How can a binder cover exposed hydrophobic side chains while also satisfying the charged and polar groups beside them? This site, on a single-stranded DNA-binding protein from Caudoviricetes, poses that problem with a mixture of tryptophans, aliphatic residues, carboxylates and arginines.

Target sequence: MKQSRASRHTRVFDKLNPNWNDRERWRNAMFVQGAEDAANHILQTRGYISLNEALKLLGFEKDRFGDMVGWVRDSEDGVGYIEFGVWANGFPEGRDWIRGKVAFKALYFNVDRSDTPLPTRIRKMKEEGKL

Starting nanobody (VHH): QLQLVESGGGLVQAGGSMRLSCAASRNVNIYVAGWHRQAPGKQRELVAKIRDSFIIYADSVKGRFTISRDNTKNTVYLQMNSLKVEDTAVYYCAALVLDPYGIYWGQGTQVTVSS

Backbone model:
């Protein structure tokens, strides 16, 4: 499978991940949704979350640049919520992984689209009183 | 087979209100539900999502839209107030259901906001 130009915004969730339940594969969607909800809670209460923090909730290793990208609440560079790609619809892949017919799911992270590093964005928001 | 059925869409003037409903075709255990929308030429985007008391809204609708659910009726609602032309889209409900396990989508309902 060819990696996309946004490869650091994707991860394959499968048996190599310690949270993957190979015996009860139906639980995997519940796990990912729970992690997504936890990430969204952090976004709404603290005001920001890095990609590496989201990866940690999912049990993935850090991305080398994952502290420099992520989400900020009320940002013009984002949509104000976090998705890990659980809601892929209408495609056999989405249906098959939920029902346990395939042993993986490619997760896609809708990190904010900004050329400004996340730490700089956080500092500016604090200076503006928005955090 | 389980279906989600949206209702309540239509034409409304800017500044108006509209309530969408999404009902499961039979009694099911909905783990999480949400509303998405797709405007012409744009990608489908999340509008609101609810799991128990956790509720998420897209920034574009915060303060104007309210998601809720009635567990006794297996129905999810989206109250849309202060509607803008930019809210014009096909609205889809979606739910992660525990039995039969899966993510289910409705067929969509058109919401058109005229100026």
């Amino acid at each position: 499978m060819k990696q996309s130009r946004a490869s650091r915004h994707t991860r394959v969730f499968d048996k190599l991940n310690p949270n993957w339940n190979d015996r009860e594969r139906w639980r995997n969607a519940m796990f990912v949704q729970g992690a997504e909800d936890a990430a969204n809670h952090i976004l709404q209460t603290r005001g920001y979350i890095s990609l590496n923090e989201a990866l940690k909730l999912l049990g993935f290793e850090k991305d080398r640049f994952g502290d420099m990208v992520g989400w900020v609440r009320d940002s013009e560079d984002g949509v104000g919520y976090i998705e890990f790609g659980v809601w892929a619809n209408g495609f056999p892949e989405g249906r098959d992984w939920i029902r346990g017919k395939v042993a993986f799911k490619a997760l896609y992270f809708n990190v904010d689209r900004s050329d400004t590093p996340l730490p700089t964005r956080i500092r500016k928001m604090k200076e503006e009183g928005k955090l | 087979q389980l279906q989600l059925v949206e209702s309540g869409g239509g034409l409304v003037q800017a500044g108006g209100s509209m309530r969408l409903s999404c009902a499961a075709s039979r009694n099911v255990n909905i783990y999480v539900a949400g509303w998405h929308r797709q405007a012409p030429g744009k990608q489908r985007e999340l509008v609101a999502k609810i799991r128990d008391s956790f509720i998420i809204y897209a920034d574009s609708v915060k303060g104007r839209f309210t998601i809720s659910r009635d567990n006794t009726k297996n129905t999810v609602y989206l109250q849309m107030n202060s509607l803008k032309v930019e809210d014009t889209a096909v609205y889809y409900c979606a739910a992660l259901v525990l039995d039969p396990y899966g993510i289910y989508w409705g067929q969509g309902t058109q919401v058109t906001v005229s100026s």

Numbering runs sequentially along each chain and follows no antibody scheme. All structures and binding changes here come from computational prediction, with nothing measured at the bench. Each trial makes one mutation in the reference, meaning the best design so far. The first reference is the starting nanobody, which cannot be placed reliably on the target.

## Trial 1: Tyr104→Lys

Tyr104→Lys, in CDR3, decreases predicted affinity. Neither design has a dependable pose, so contacts cannot explain the difference.

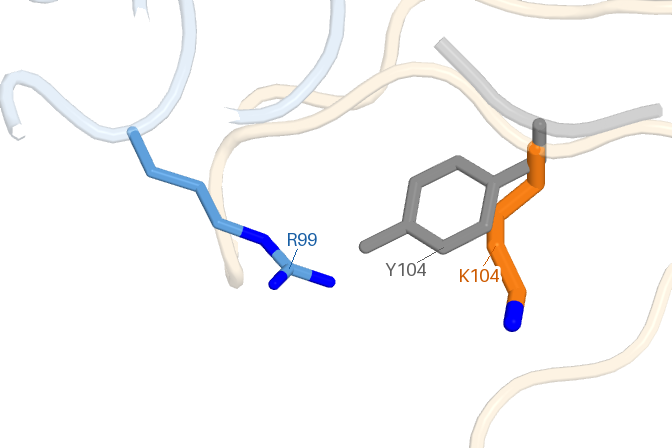
Tyr104→Lys near target Arg99, with the old side chain in gray, the new one in orange and the target residue in blue. In every panel, a dashed line is a polar contact in that particular model; the description keeps to bonds found in a majority of the models.

## Trial 2: Gly102→Leu

Gly102→Leu, also in CDR3, is expected to hurt. Leucine adds bulk and restricts the backbone, but with both poses uncertain the cause remains open.

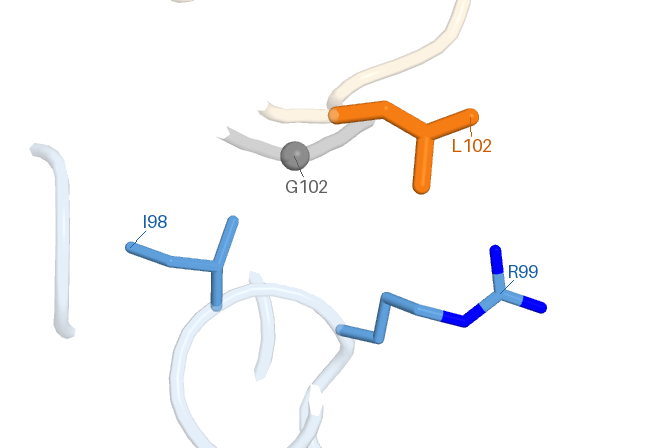
Gly102→Leu beside target Ile98 and Arg99.

## Trial 3: Tyr101→Arg

With Tyr101→Arg in CDR3, predicted affinity increases. A defined complex now emerges, in which Arg101 lies against target Trp26 and Ile98 while its backbone hydrogen-bonds to target Arg99. Arginine's long aliphatic stem and flat guanidinium group may suit this nonpolar patch. The variant becomes the reference.

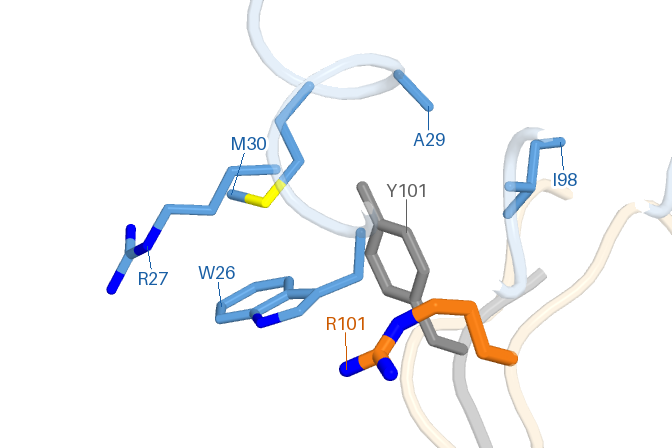
Tyr101→Arg with target Trp26, Met30 and Ile98.

## Trial 4: Phe54→Leu

The CDR2 mutation Phe54→Leu is predicted to impair binding. Phenylalanine rests on target Asp37, Asn40 and His41, whereas leucine reaches only Asp37. Binder Lys62 also loses its hydrogen bond to target Gln44. The broad ring probably covers this helix surface better.

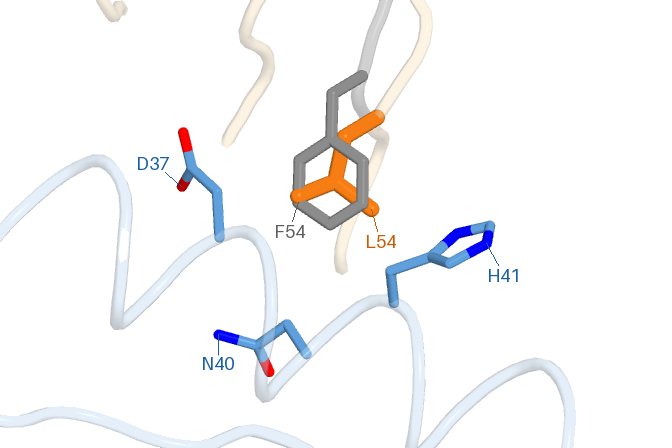
Phe54→Leu beside target Asp37, Asn40 and His41.

## Trial 5: Val32→Ser

In CDR1, Val32→Ser is expected to help. Valine touches target Gln33 and Trp87, while serine instead hydrogen-bonds to Gln33. Binder Leu96 gains contact with target Ala29, and binder Trp105 with target Trp87, although binder Tyr31 loses its contact with Gln33. A small polar residue may suit the neighbouring amide and let the loops settle. Ser32 is carried forward.

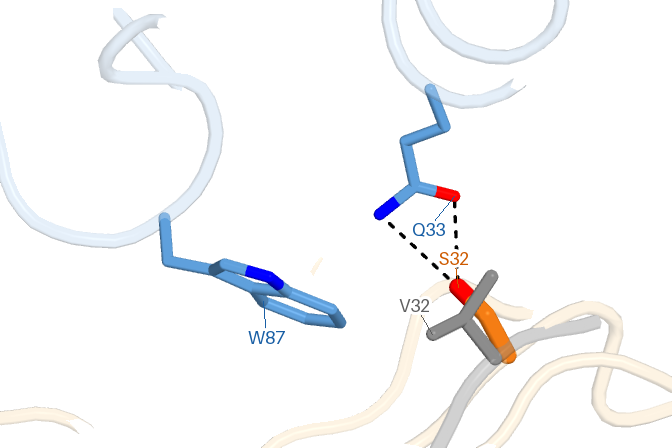
Val32→Ser with target Gln33 and Trp87.

## Trial 6: Arg51→Asn

Arg51→Asn, in CDR2, sharply decreases predicted affinity. Arginine forms a salt bridge with target Asp37, and the variant has no reliable pose. Short, neutral asparagine presumably cannot replace that ion pair.

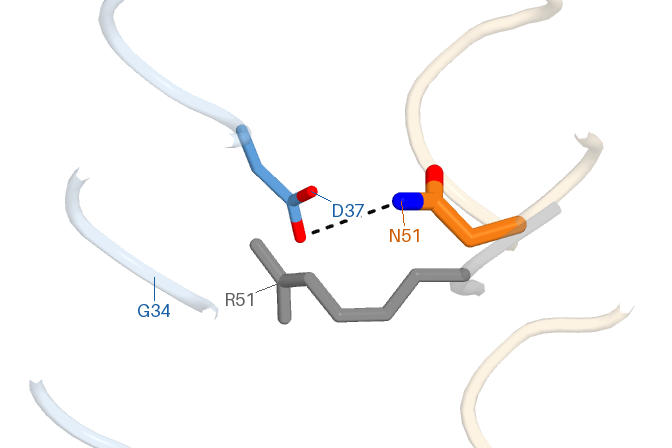
Arg51→Asn near target Gly34 and Asp37.

## Trial 7: Tyr31→Phe

Removing a CDR1 hydroxyl through Tyr31→Phe is expected to hurt. Phenylalanine keeps tyrosine's contact with target Met30 and adds one with Gln33, so the contacts do not account for the decline.

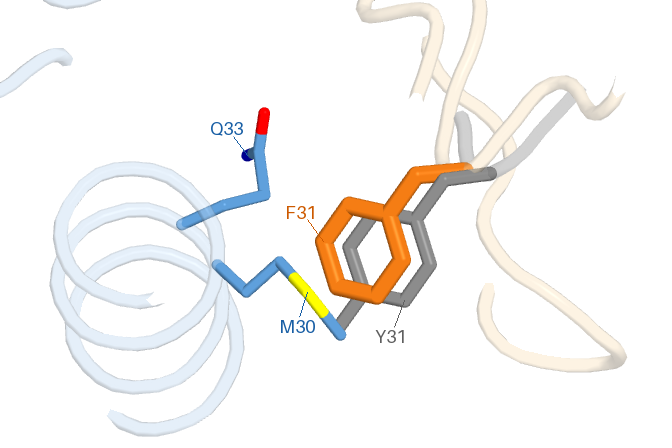
Tyr31→Phe beside target Met30 and Gln33.

## Trial 8: Gly102→Gln

Gly102→Gln is predicted to impair binding severely. Glycine only grazes target Ile98 and Arg99, yet with glutamine the complex becomes uncertain. Together with the leucine result, this suggests that the loop needs glycine's small size or backbone freedom.

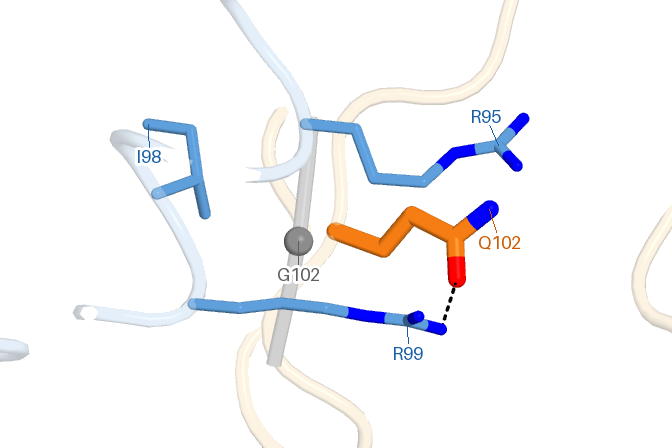
Gly102→Gln near target Arg95, Ile98 and Arg99.

## Trial 9: Ile103→Tyr

With Ile103→Tyr in CDR3, predicted affinity decreases steeply. Isoleucine nestles against target Trp87 and Ile98, whereas the tyrosine variant cannot be placed with confidence. A longer, rigid side chain with a polar tip may not fit this hydrophobic space.

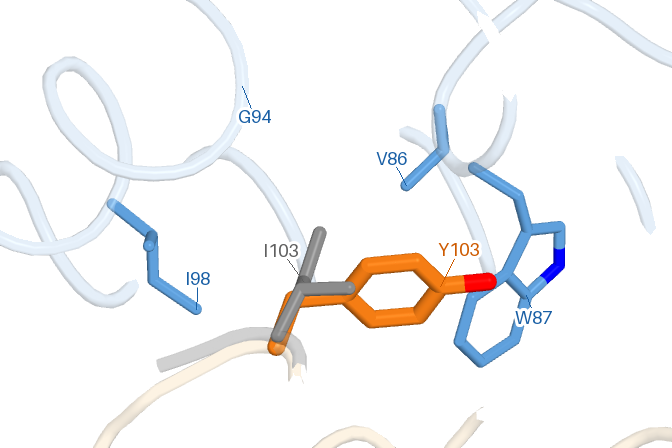
Ile103→Tyr laid onto the reference pose, with target Val86, Trp87 and Ile98.

## Trial 10: Arg101→Tyr

The reversion Arg101→Tyr is expected to hurt. In this reference, arginine contacts target Trp26 and makes its backbone hydrogen bond to Arg99. Tyrosine touches target Trp26, Met30 and Ile98 and hydrogen-bonds to the Trp26 backbone, but lacks the Arg99 bond. That link may matter more than the added packing.

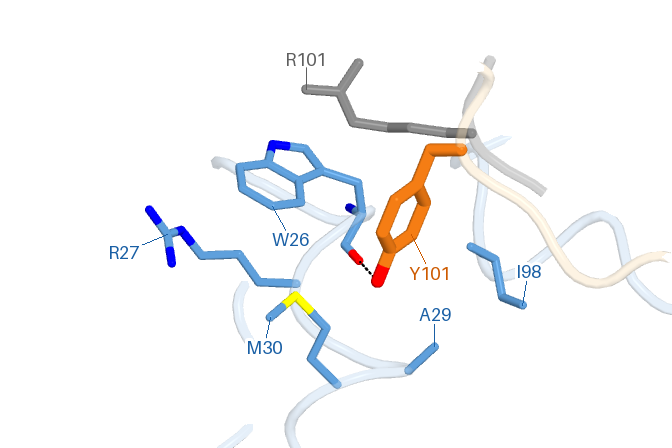
Arg101→Tyr with target Trp26, Met30 and Ile98.

## Trial 11: Leu96→Trp

Leu96→Trp, in CDR3, is predicted to improve binding. Leucine meets target Ala29 and Ile98. Tryptophan keeps both and extends to Met30, Gln33, Val86 and Trp87. Binder Ser32 also gains packing with target Trp87, as does binder Arg101 with target Ile98 and Arg99.

In exchange, binder Ser32 loses its hydrogen bond to target Gln33, binder His36 its contact with target Trp87, and binder Lys49 its salt bridge to target Asp37. Filling a largely nonpolar hollow with the indole appears to outweigh these losses. Trp96 joins the reference.

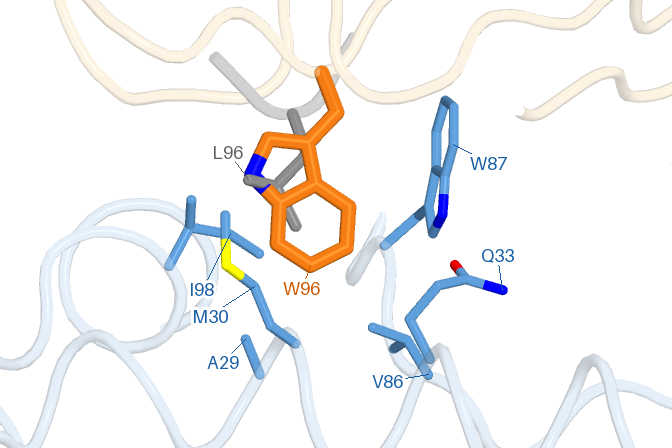
Leu96→Trp among target Ala29, Met30, Gln33, Val86, Trp87 and Ile98.

## Trial 12: Tyr31→Thr

Tyr31→Thr greatly decreases predicted affinity. Tyrosine now lies across target Met30 and Gln33, while threonine leaves the pose unresolved. It is probably too short to cover that surface.

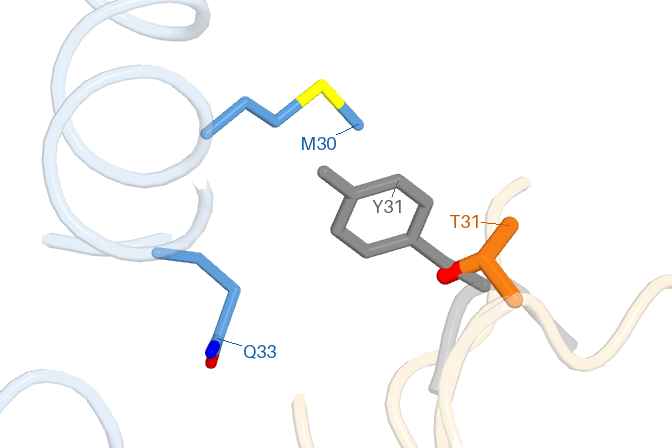
Tyr31→Thr laid onto the reference pose, beside target Met30 and Gln33.

## Trial 13: Tyr31→His

Tyr31→His is expected to hurt badly. Histidine retains the contact with target Met30 but loses Gln33. The three substitutions here suggest that a large, mostly nonpolar ring matters most, with some further contribution from the hydroxyl.

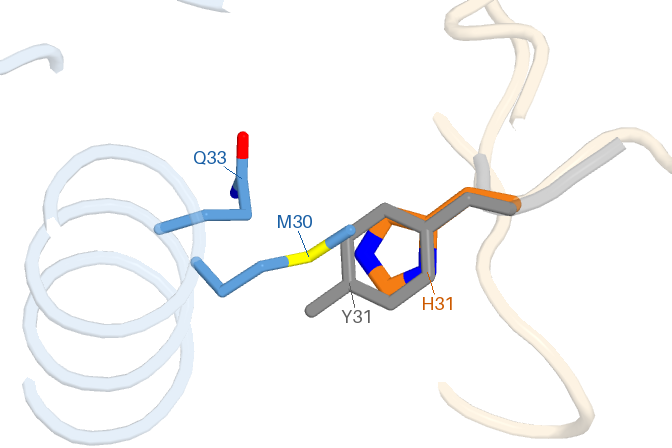
Tyr31→His with target Met30 and Gln33.

## Trial 14: Tyr104→Lys

Repeated on the current reference, Tyr104→Lys is predicted to impair binding strongly. Tyrosine merely brushes target Arg99, yet the lysine variant has no dependable pose. Repulsion from Arg99 or loss of the ring's support for CDR3 could be responsible.

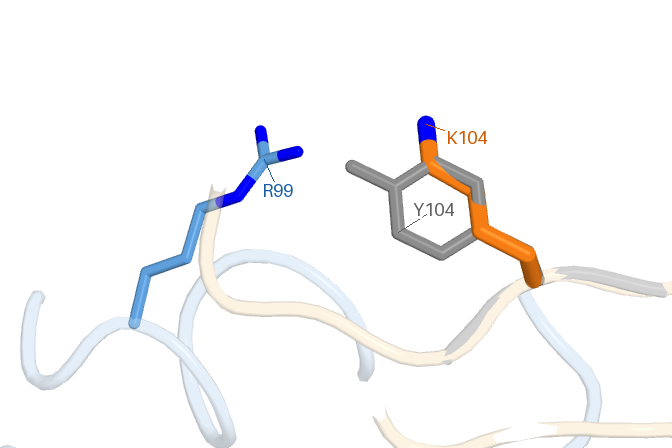
Tyr104→Lys laid onto the reference pose, near target Arg99.

## Trial 15: Lys49→Glu

After the CDR2 charge reversal Lys49→Glu, predicted affinity decreases sharply. Lysine forms a salt bridge with target Glu36 and leans on Trp87. With glutamate the complex is no longer well defined, plausibly because two carboxylates would face each other.

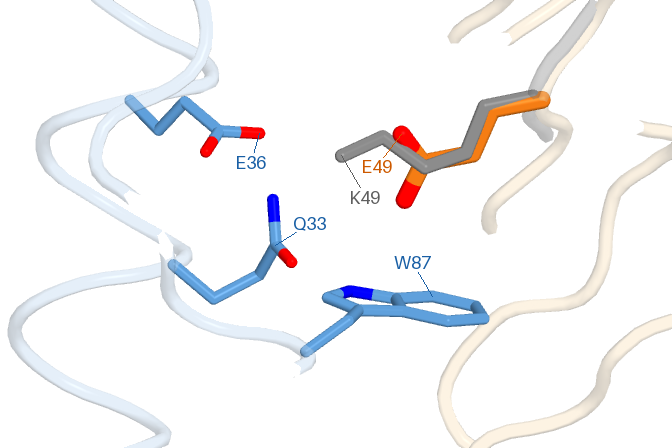
Lys49→Glu laid onto the reference pose, with target Gln33, Glu36 and Trp87.

## Trial 16: Phe54→Gln

Phe54→Gln is expected to hurt substantially. The ring sits against target Asp37, and the glutamine variant cannot be positioned reliably. As with leucine, the loss suggests that a flat aromatic face suits this spot despite its polar surroundings.

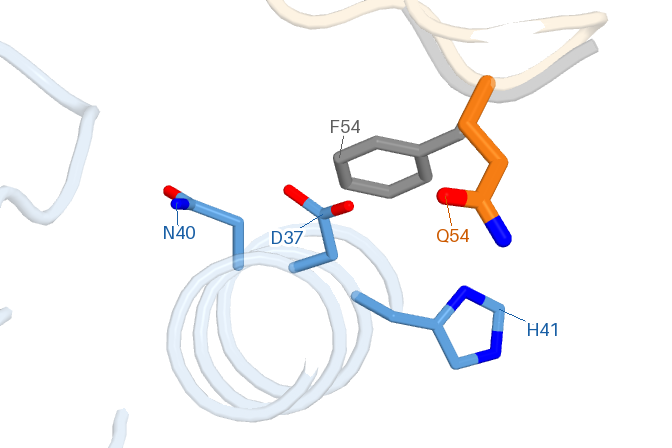
Phe54→Gln laid onto the reference pose, beside target Asp37, Asn40 and His41.

## Trial 17: Tyr104→Phe

Tyr104→Phe leaves predicted affinity essentially unchanged. Tyrosine's glancing contact with target Arg99 gives way to no consistent contact, so the hydroxyl seems dispensable. The reference keeps tyrosine.

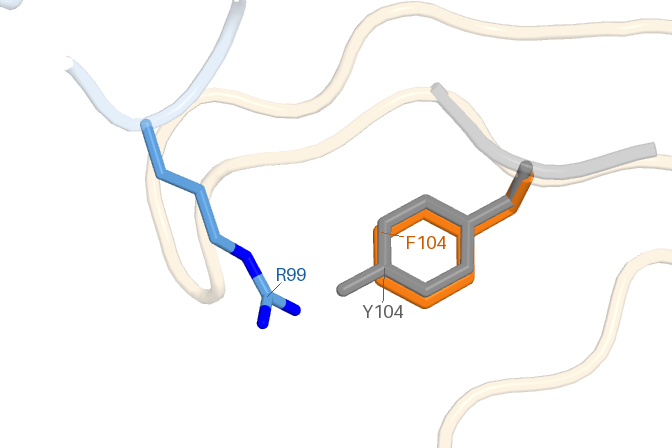
Tyr104→Phe near target Arg99.

## Trial 18: Gly102→Ala

Adding a methyl group through Gly102→Ala is predicted to impair binding greatly. Both residues only skim target Ile98 and Arg99, but other contacts shift. Binder Ser32 and Lys49 lose contact with target Trp87, binder Lys62 loses its salt bridge to target Asp74, and binder Trp105 picks up target Phe91. Even a small side chain may reshape CDR3 enough to disturb the wider interface.

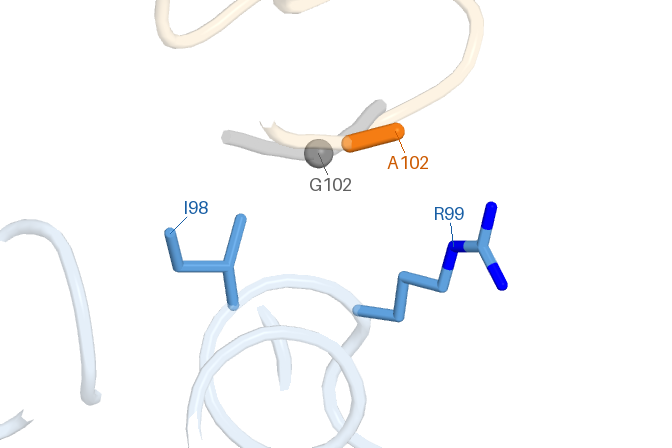
Gly102→Ala beside target Ile98 and Arg99.

## What this target wants

The best design is the reference from trial 11, Val32→Ser/Leu96→Trp/Tyr101→Arg. It has a confidently modelled interface and far higher predicted affinity than the start.

Final sequence: QLQLVESGGGLVQAGGSMRLSCAASRNVNIYSAGWHRQAPGKQRELVAKIRDSFIIYADSVKGRFTISRDNTKNTVYLQMNSLKVEDTAVYYCAAWVLDPRGIYWGQGTQVTVSS

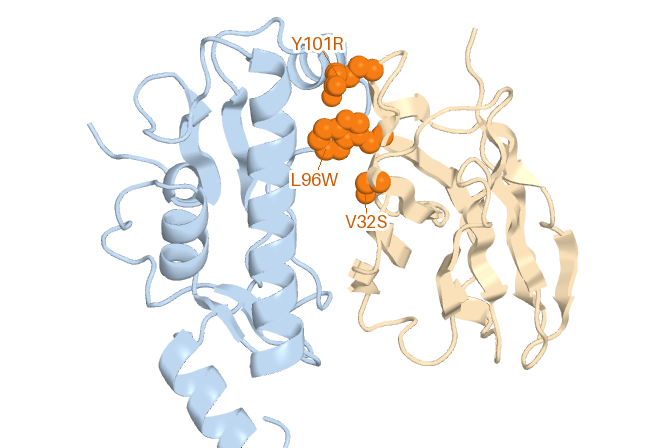
The final complex, with the target in pale blue, the binder in pale orange and the side chains of Val32→Ser/Leu96→Trp/Tyr101→Arg as orange spheres.

The predictions favor a closely fitted hydrophobic centre, with binder Trp96 and Ile103 against target Trp87 and Ile98. Around it, they favor a small serine at binder position 32, tyrosine at 31 over target Met30 and Gln33, and arginine at 101 alongside target Trp26.

On the acidic stretch of helix, they favor positive charge, with binder Lys49 and Arg51 pairing with target Glu36 and Asp37 respectively, and an aromatic ring at binder position 54. The modelled interface also includes framework contacts that no trial mutates: binder Leu46 with target Tyr81, binder Asp59 with target Val79, and binder Lys62 with target Gln44 and Asp74.

In the binder, the predictions argue against adding a side chain at 102, placing tyrosine at 103 or lysine at 104, shrinking or removing the rings at 31 and 54, and giving up the positive charges at 49 and 51.